# A minibinder at a strand edge of 2-C-methyl-D-erythritol 4-phosphate cytidylyltransferase

A lysine projects from a helix beside an exposed strand of the target, 2-C-methyl-D-erythritol 4-phosphate cytidylyltransferase, offering both a hydrocarbon stem and a charged tip. A 63-residue minibinder gathers several side chains around it. All structures and effects described here come from computation and, however plausible, remain untested by experiment.

Target sequence: MHYYAIIVAGGSGKRMQADLPKQFHLLLGKPVMMHTIEAFYHSSYQPEILIVLNTDYISYWKDLCVQHNFFIPHTIIPGGAQRFDSVKNAVQAITNEDSIIAVHDAVRPVIHEELIARCFDEATVKEAVIPVIPSKDSLRKINGSTTVSISRDDILIVQTPQVFKYKVLKKAYNQLYSQLFTDDASVVEHAGYTIFTTQGHASNIKITYIEDLAVASLFLSSKA

Starting binder: MSESLRRQVEAFAEYFGEPVPNLTLEEAKIFTDPNGDLWRAYRIQVDRGAYIHVAILYEPIPR

The two are predicted to dock like this:
């Protein structure tokens, strides 16, 4: 059994070159994505690391690796037009059919070993496993110019890593792109597979706003 | 090429299943560690177009 982690980085090469994608912002003196890669590299499953980058940032990333003495061996995959295409490109580079593949957001640097291991363990049996957490806040559904209440007991907030057997993920990413695809689980579900859930972690945040760097810093410092 | 660096090159090749002649090795920088010892860092890679295998390798520089 072989193990892979696909670390997916966002960011448009054509959107303002002055706006550095968040996976490259410093978190405790080191690029966000380096923290993310280190979490998987040091995990008990020791997956082979693939990262997906917009082509415009490949040289920049290589320079960062030198600058930060980032020794971890990895595979760089050029990104596609959309996240779907980027993940598809990475899956196509994996040829070991006896494998389990994690797909994880580059901007989720606070990811615990226990969650990584549990997702890989459960995917060995269940074939498609994703971490979820309940909403802490009440939710409203947009209804034209007004809103209506929605029960948060019926809602789960999805995280990564999303972990799949090779055959499941490979078949799913041979589909044509659909606007209905919101995450890897939606791609796999559309291919006819059941998605199983496991308990996620509140600290496993996605860095979306600059303020999230400070939150992630606090979580990482308390791990030391 | 030092013996230590050669072993690291061979380990990279084995890890990715690549023949050593297909690898590129480029001196990237010289730096000092916290103990004051000098090191030469190298970028090692193999570029297959659809993917690029990469790592950073190190060798000590005698005083």
């Amino acid at each position: 059994m072989h193990y892979y982690a696909i670390i997916v980085a966002g960011g448009s090469g054509k959107r303002m070159q002055a706006d550095l994608p968040k996976q490259f912002h410093l978190l405790l003196g080191k690029p966000v994505m380096m923290h993310t890669i280190e979490a998987f590299y040091h995990s008990s499953y020791q997956p082979e690391i693939l990262i997906v980058l917009n082509t415009d940032y490949i040289s920049y990333w290589k320079d960062l690796c030198v600058q930060h003495n980032f020794f971890i061996p990895h595979t760089i995959i050029p990104g596609g037009a959309q996240r779907f295409d980027s993940v598809k490109n990475a899956v196509q580079a994996i040829t070991n059919e006896d494998s389990i593949i994690a797909v994880h957001d580059a901007v989720r640097p606070v990811i615990h070993e226990e969650l990584i291991a549990r997702c890989f363990d459960e995917a060995t049996v269940k074939e498609a496993v994703i971490p979820v957490i309940p909403s802490k806040d009440s939710l409203r559904k947009i209804n034209g110019s007004t809103t209506v209440s929605i029960s948060r007991d019926d809602i789960l907030i999805v995280q990564t890593p999303q972990v799949f057997k090779y055959k499941v993920l490979k078949k799913a990413y041979n589909q044509l792109y659909s606007q209905l695809f919101t995450d890897d689980a939606s791609v796999v579900e559309h291919a006819g597979y059941t998605i199983f859930t496991t308990q996620g972690h509140a600290s496993n945040i996605k860095i979306t706003y600059i303020e999230d760097l400070a939150v992630a810093s606090l979580f990482l410092s308390s791990k030391a | 090429m030092s013996e230590s660096l050669r072993r690291q090159v061979e380990a990279f090749a084995e890890y990715f299943g690549e023949p050593v002649p297909n690898l590129t090795l480029e001196e990237a920088k010289i730096f000092t560690d916290p103990n004051g010892d000098l090191w030469r860092a190298y970028r090692i890679q193999v570029d297959r177009g659809a993917y690029i295998h990469v790592a950073i390798l190190y060798e000590p520089i005698p005083r």

The lysine is target Lys62. The binder's third strand pairs with the backbone of target His74 and Ile76, its first two strands face the helix bearing Lys62 and Val66, and its first helix covers target Pro73. Each variant adds mutations to the working design, the best binder up to that point.

## The paired strand and its flanks

I52M/H53R is evaluated for its effect on binding, and the prediction is favorable. On the binder's third strand, Met52 keeps isoleucine's contact with target Lys62 and its backbone hydrogen bond to Ile76. Arg53 still lies against target Thr75 but trades histidine's hydrogen bond there for a salt bridge to Glu48, while binder Tyr51 gains contact with target Ile77. The charge pair may explain the gain, though neither mutation is tested alone. Both enter the working design.

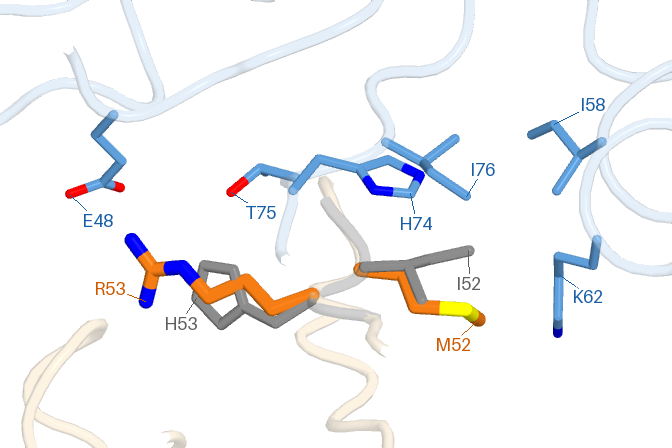
I52M/H53R near target Glu48, Lys62, Thr75 and Ile76, with old side chains in gray, new ones in orange and target residues in blue. Dashes in these pictures mark polar contacts in a single prediction; the text goes by what most predictions agree on, which may be fewer bonds.

In terms of predicted binding, Y15D/M52E makes the binder far inferior to the working design. Binder Tyr15 ordinarily covers target Pro73, and Met52 lies along target Lys62. With carboxylates at both positions, the binder cannot be placed reliably, perhaps because charged groups make poor partners for these hydrocarbon surfaces.

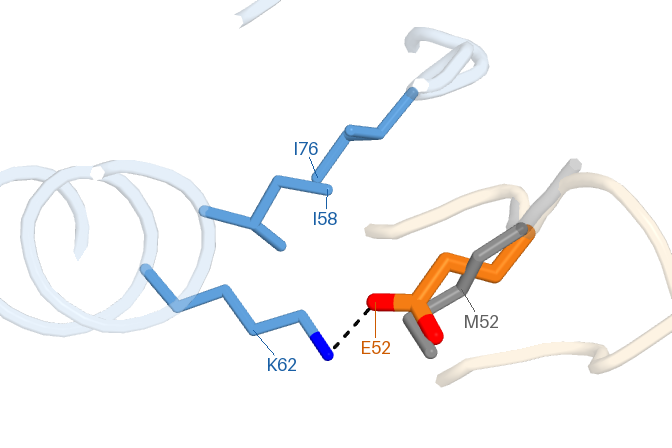
M52E beside target Ile58, Lys62 and Ile76.

For K29F/Y58F, expected binding is much lower. Lys29, on the binder's first strand, hydrogen-bonds to target Asn69 and the backbone of Val66, while binder Tyr58 bonds to the backbone of that same asparagine. Phenylalanine side chains can supply none of these bonds. No dependable complex emerges, and the cost cannot be divided between the mutations.

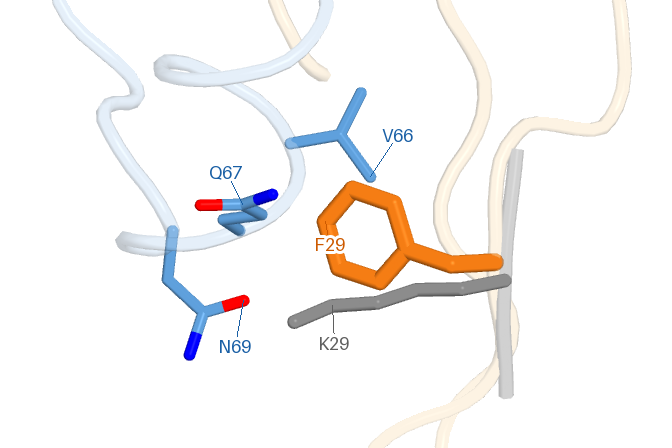
K29F, overlaid on the earlier design's pose, with target Val66, Gln67 and Asn69.

V54H/Y58N is assessed for binding, and the computed verdict is neutral. Binder His54 preserves valine's backbone pairing and its contacts with target His74 and Ile76, adding a hydrogen bond to His74 and contacts with Lys62 and Cys65. Binder Asn58 loses tyrosine's bond to target Asn69 but meets Phe71, as binder Ile56 now does too. Gains and losses may cancel, and the working design stays as it is.

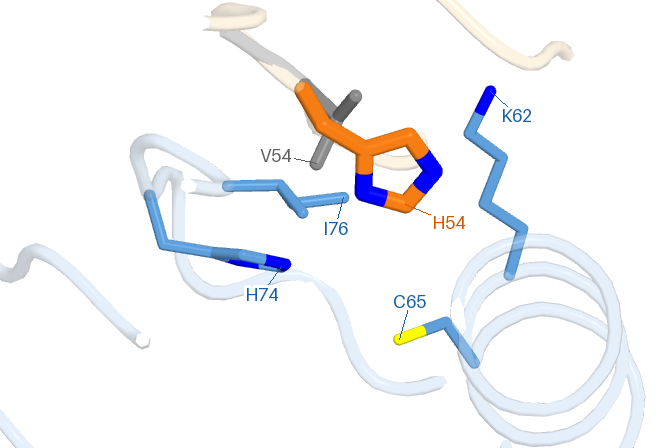
V54H among target Lys62, Cys65, His74 and Ile76.

R53L/I56L is predicted to leave the binder far weaker than the working design. Leucine at binder position 53 cannot keep the salt bridge to target Glu48. At position 56 it preserves hydrophobicity but changes the shape presented to target Cys65, Val66 and Phe70. The variant has no well-defined placement to show which change matters.

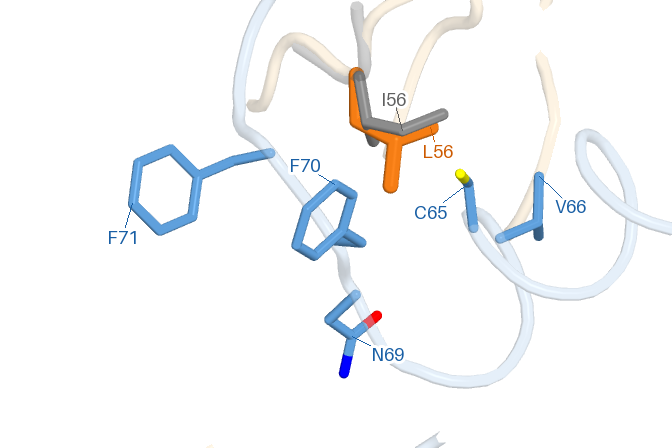
I56L, superimposed on the earlier design's pose, with target Cys65, Val66, Asn69 and Phe70.

For M52L/I56D, modelled binding falls steeply. Leucine is a conservative replacement beside target Lys62, whereas binder Asp56 brings a charge to the nonpolar patch of target Cys65, Val66 and Phe70. Stripping water from a carboxylate is costly and could be responsible, although the bound arrangement is too uncertain to confirm this.

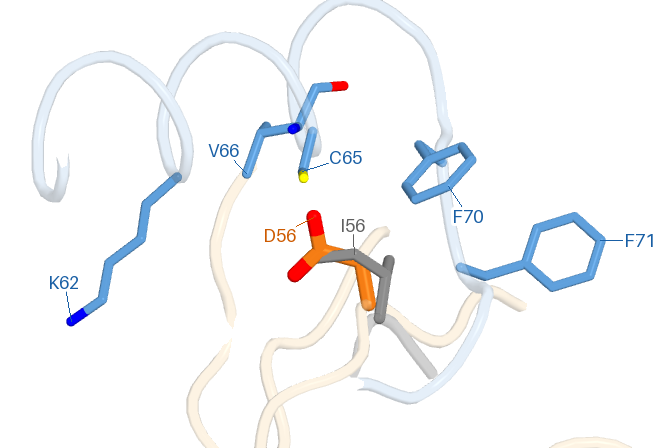
I56D facing target Cys65, Val66, Phe70 and Phe71.

## The binder's helix and the face of its sheet

F16R/M52K receives a strongly unfavorable binding prediction. Phe16, on the binder's first helix, normally rests against target Glu48, Pro73 and His74. Arginine removes that aromatic surface, and binder Lys52 would bring a like charge toward target Lys62. Either could account for the lack of a credible complex.

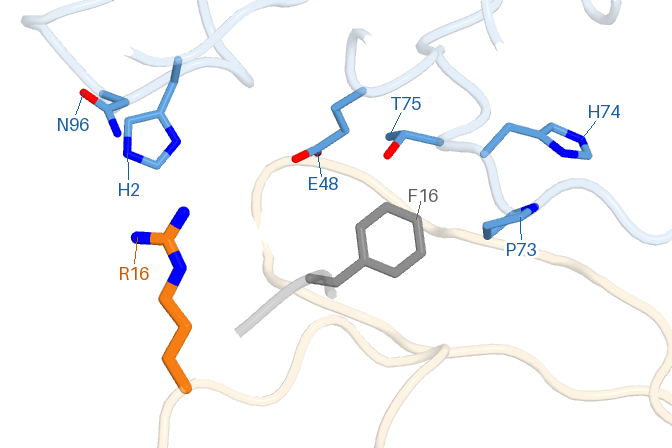
F16R, placed on the earlier design's pose, near target Glu48, Pro73, His74 and Thr75.

Y15F/Q45W is expected to make the binder inferior to the working design. Binder Phe15 still covers target Pro73 and also touches Glu48. On the binder's second strand, Trp45 gives up glutamine's hydrogen bond to target Lys62 without finding a lasting partner, and binder Arg43 no longer leans on that lysine. These losses seem the likelier cause.

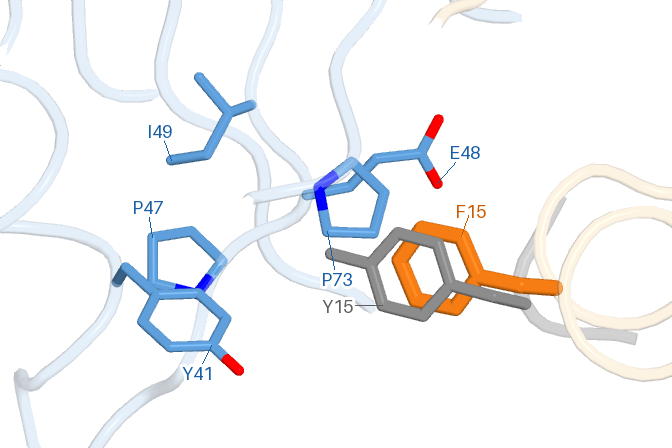
Y15F near target Pro47, Glu48, Ile49 and Pro73.

For R53G/I56V, computed binding is far lower. Binder Val56 reaches the same hydrophobic patch as isoleucine, but Gly53 loses the salt bridge and only grazes target His74 and Thr75. Binder Phe16 slips from target Glu48, and binder Arg43 from the stem of target Lys62. A new hydrogen bond from binder Tyr15 to the backbone of target Ile49 does not compensate. Glycine's flexibility may loosen the paired strand.

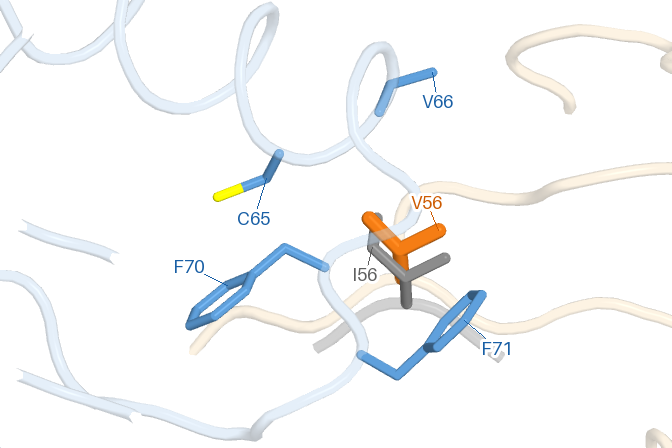
I56V against target Cys65, Val66, Phe70 and Phe71.

R43Q/M52Y is evaluated for binding, and the forecast is strongly unfavorable. Binder Gln43 removes a like charge near target Lys62 and bonds to its backbone, but forfeits arginine's salt bridge to target Asp63. Binder Tyr52 keeps the strand pairing while its ring settles on target Ile58 and Ile76 instead of Lys62. The lost charge pair and the redirected side chain may both contribute.

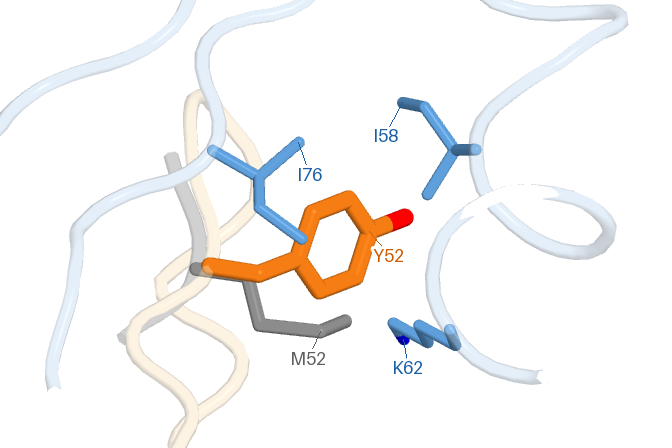
M52Y with target Ile58, Lys62 and Ile76.

In predicted binding, K29H/F31R/A50I falls far short of the working design. Binder His29 still touches target Val66 but lacks lysine's hydrogen bonds. Binder Arg31 bonds to target Asn69, which phenylalanine only brushed, and Ile50 in a binder loop remains marginal near target Pro78. The new bond apparently cannot replace those of the lysine, though the three mutations are not separated.

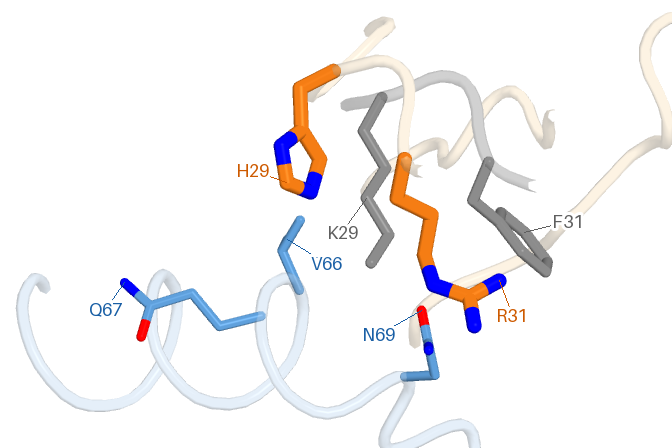
K29H/F31R beside target Val66, Gln67 and Asn69.

For F16N/M52V, binding is predicted to drop sharply. Binder Asn16 puts a small amide where a ring covered target Pro73 and His74, and Val52 shortens the binder's reach along target Lys62. Loss of nonpolar surface is a reasonable inference, but no trustworthy bound structure is available to check it.

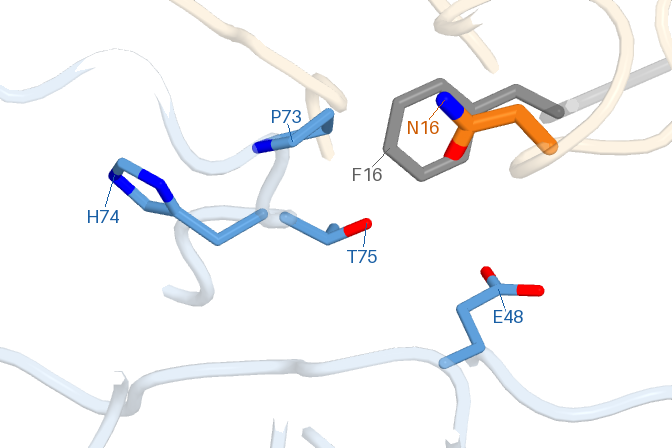
F16N opposite target Glu48, Pro73, His74 and Thr75.

F16Y/R43T draws an unfavorable call for modelled binding. Binder Tyr16 keeps a ring against target Glu48 and Pro73 and hydrogen-bonds to the backbone of His74. The short binder Thr43 merely skims target Val66, leaving Lys62 and the Asp63 salt bridge behind. That loss plausibly outweighs the added bond.

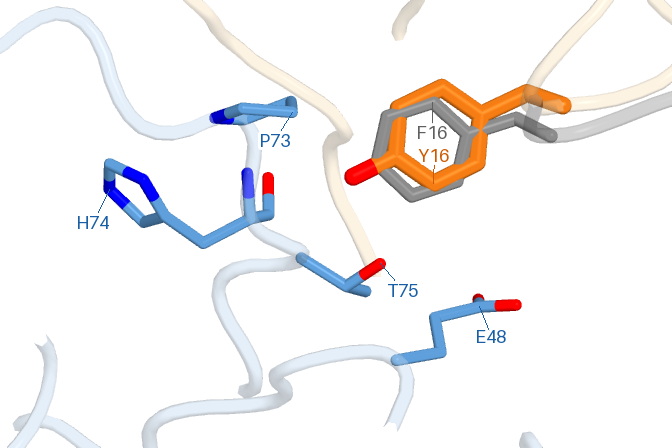
F16Y alongside target Glu48, Pro73, His74 and Thr75.

K29L/Q45Y is expected to yield a binder much inferior to the working design. Binder Leu29 retains contact with target Val66 but cannot bond to its backbone or to Asn69. Binder Tyr45, like tryptophan before it, loses the bond to target Lys62 and makes no persistent contact. Both positions seem to suit flexible side chains with polar tips.

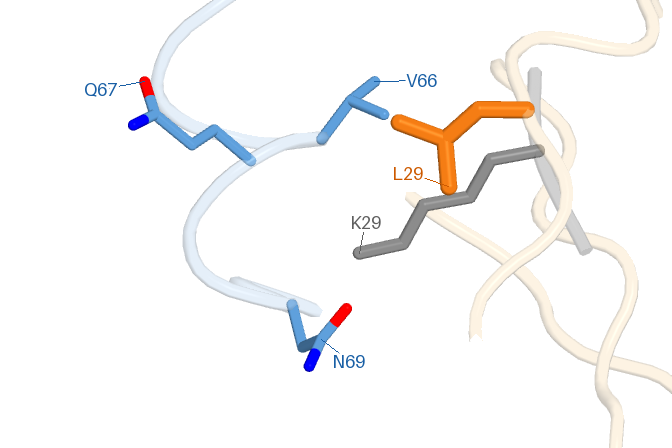
K29L next to target Val66, Gln67 and Asn69.

## The third strand and the target loop

For M52I/Y58F, predicted binding is higher. Binder position 52 returns to isoleucine with its contacts to target Lys62 and Ile76 intact. Binder Phe58 exchanges tyrosine's hydrogen bond for close contact with Asn69 and Phe71 in the target loop. Isoleucine's preference for strands and a better-seated ring may both help, and the result points toward K29F as the liability in K29F/Y58F. Both mutations are carried forward.

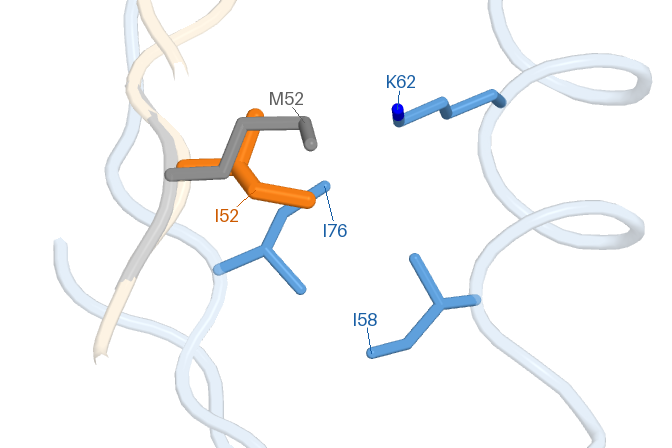
M52I near target Ile58, Lys62 and Ile76.

N22D/A28R/I56L is assessed against this updated working design, and the binding prediction is favorable. Asp22, in a binder loop, has no stable target contact, and binder Arg28 rests on target Val66 as alanine did. Binder Leu56 keeps target Val66 and Phe70 and exchanges Cys65 for Asn69, while binder Tyr51 loses target Ile77. These contacts do not clearly explain the gain. All three mutations are kept, and the tolerance of Leu56 here suggests that R53L is the costly part of R53L/I56L.

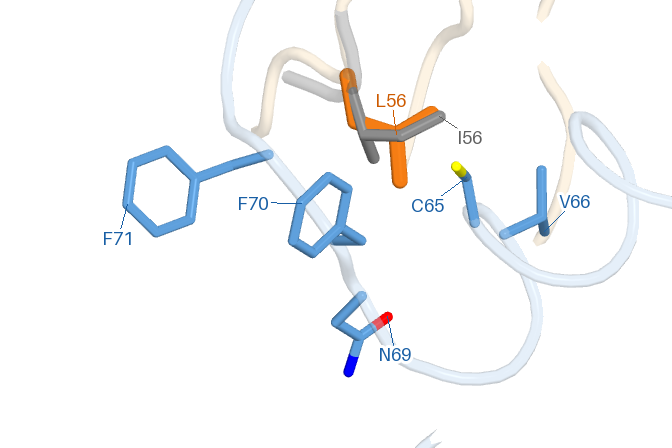
I56L among target Cys65, Val66, Asn69, Phe70 and Phe71.

## The interface as a whole

The best design carries N22D/A28R/H53R/I56L/Y58F and is predicted to bind far better than the starting binder.

Final binder: MSESLRRQVEAFAEYFGEPVPDLTLEERKIFTDPNGDLWRAYRIQVDRGAYIRVALLFEPIPR

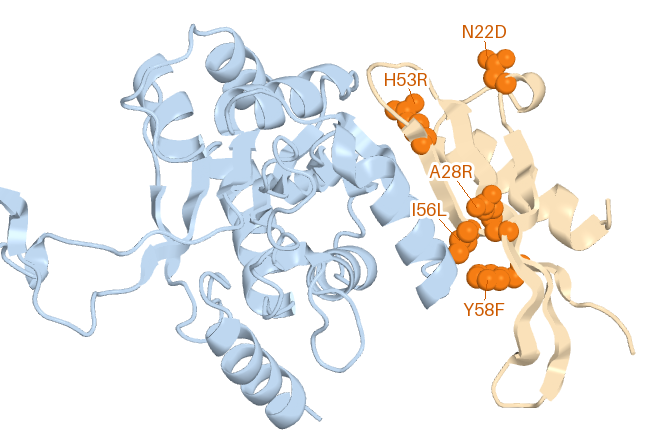
The final complex, with the target in pale blue, the binder in pale orange and side chains that differ from the start as orange spheres.

The predictions favor a binder strand paired with target His74 and Ile76. Along it, they favor isoleucine or methionine at position 52 against target Lys62, leucine or isoleucine at 56 against target Val66 and Phe70, and phenylalanine at 58 beside target Phe71. Binder position 54 accepts valine and apparently histidine. Arginine is preferred at 53, although in the final complex it lies on target Thr75 without the Glu48 salt bridge, so charge may be only part of its value.

Around this strand, the favored binders keep aromatic rings at 15 and 16 over target Pro73. They also keep long polar side chains, with binder Lys29 bonding to target Val66 and Asn69, binder Arg43 pairing with target Asp63, and binder Gln45 bonding to target Lys62.

Because every variant combines mutations, these preferences are inferences. With that limit, the predictions argue against charges at binder positions 15, 16, 52 and 56, bulky rings at 45 and 52, glycine or leucine at 53, and replacements that give up the polar bonds of Lys29 or Arg43.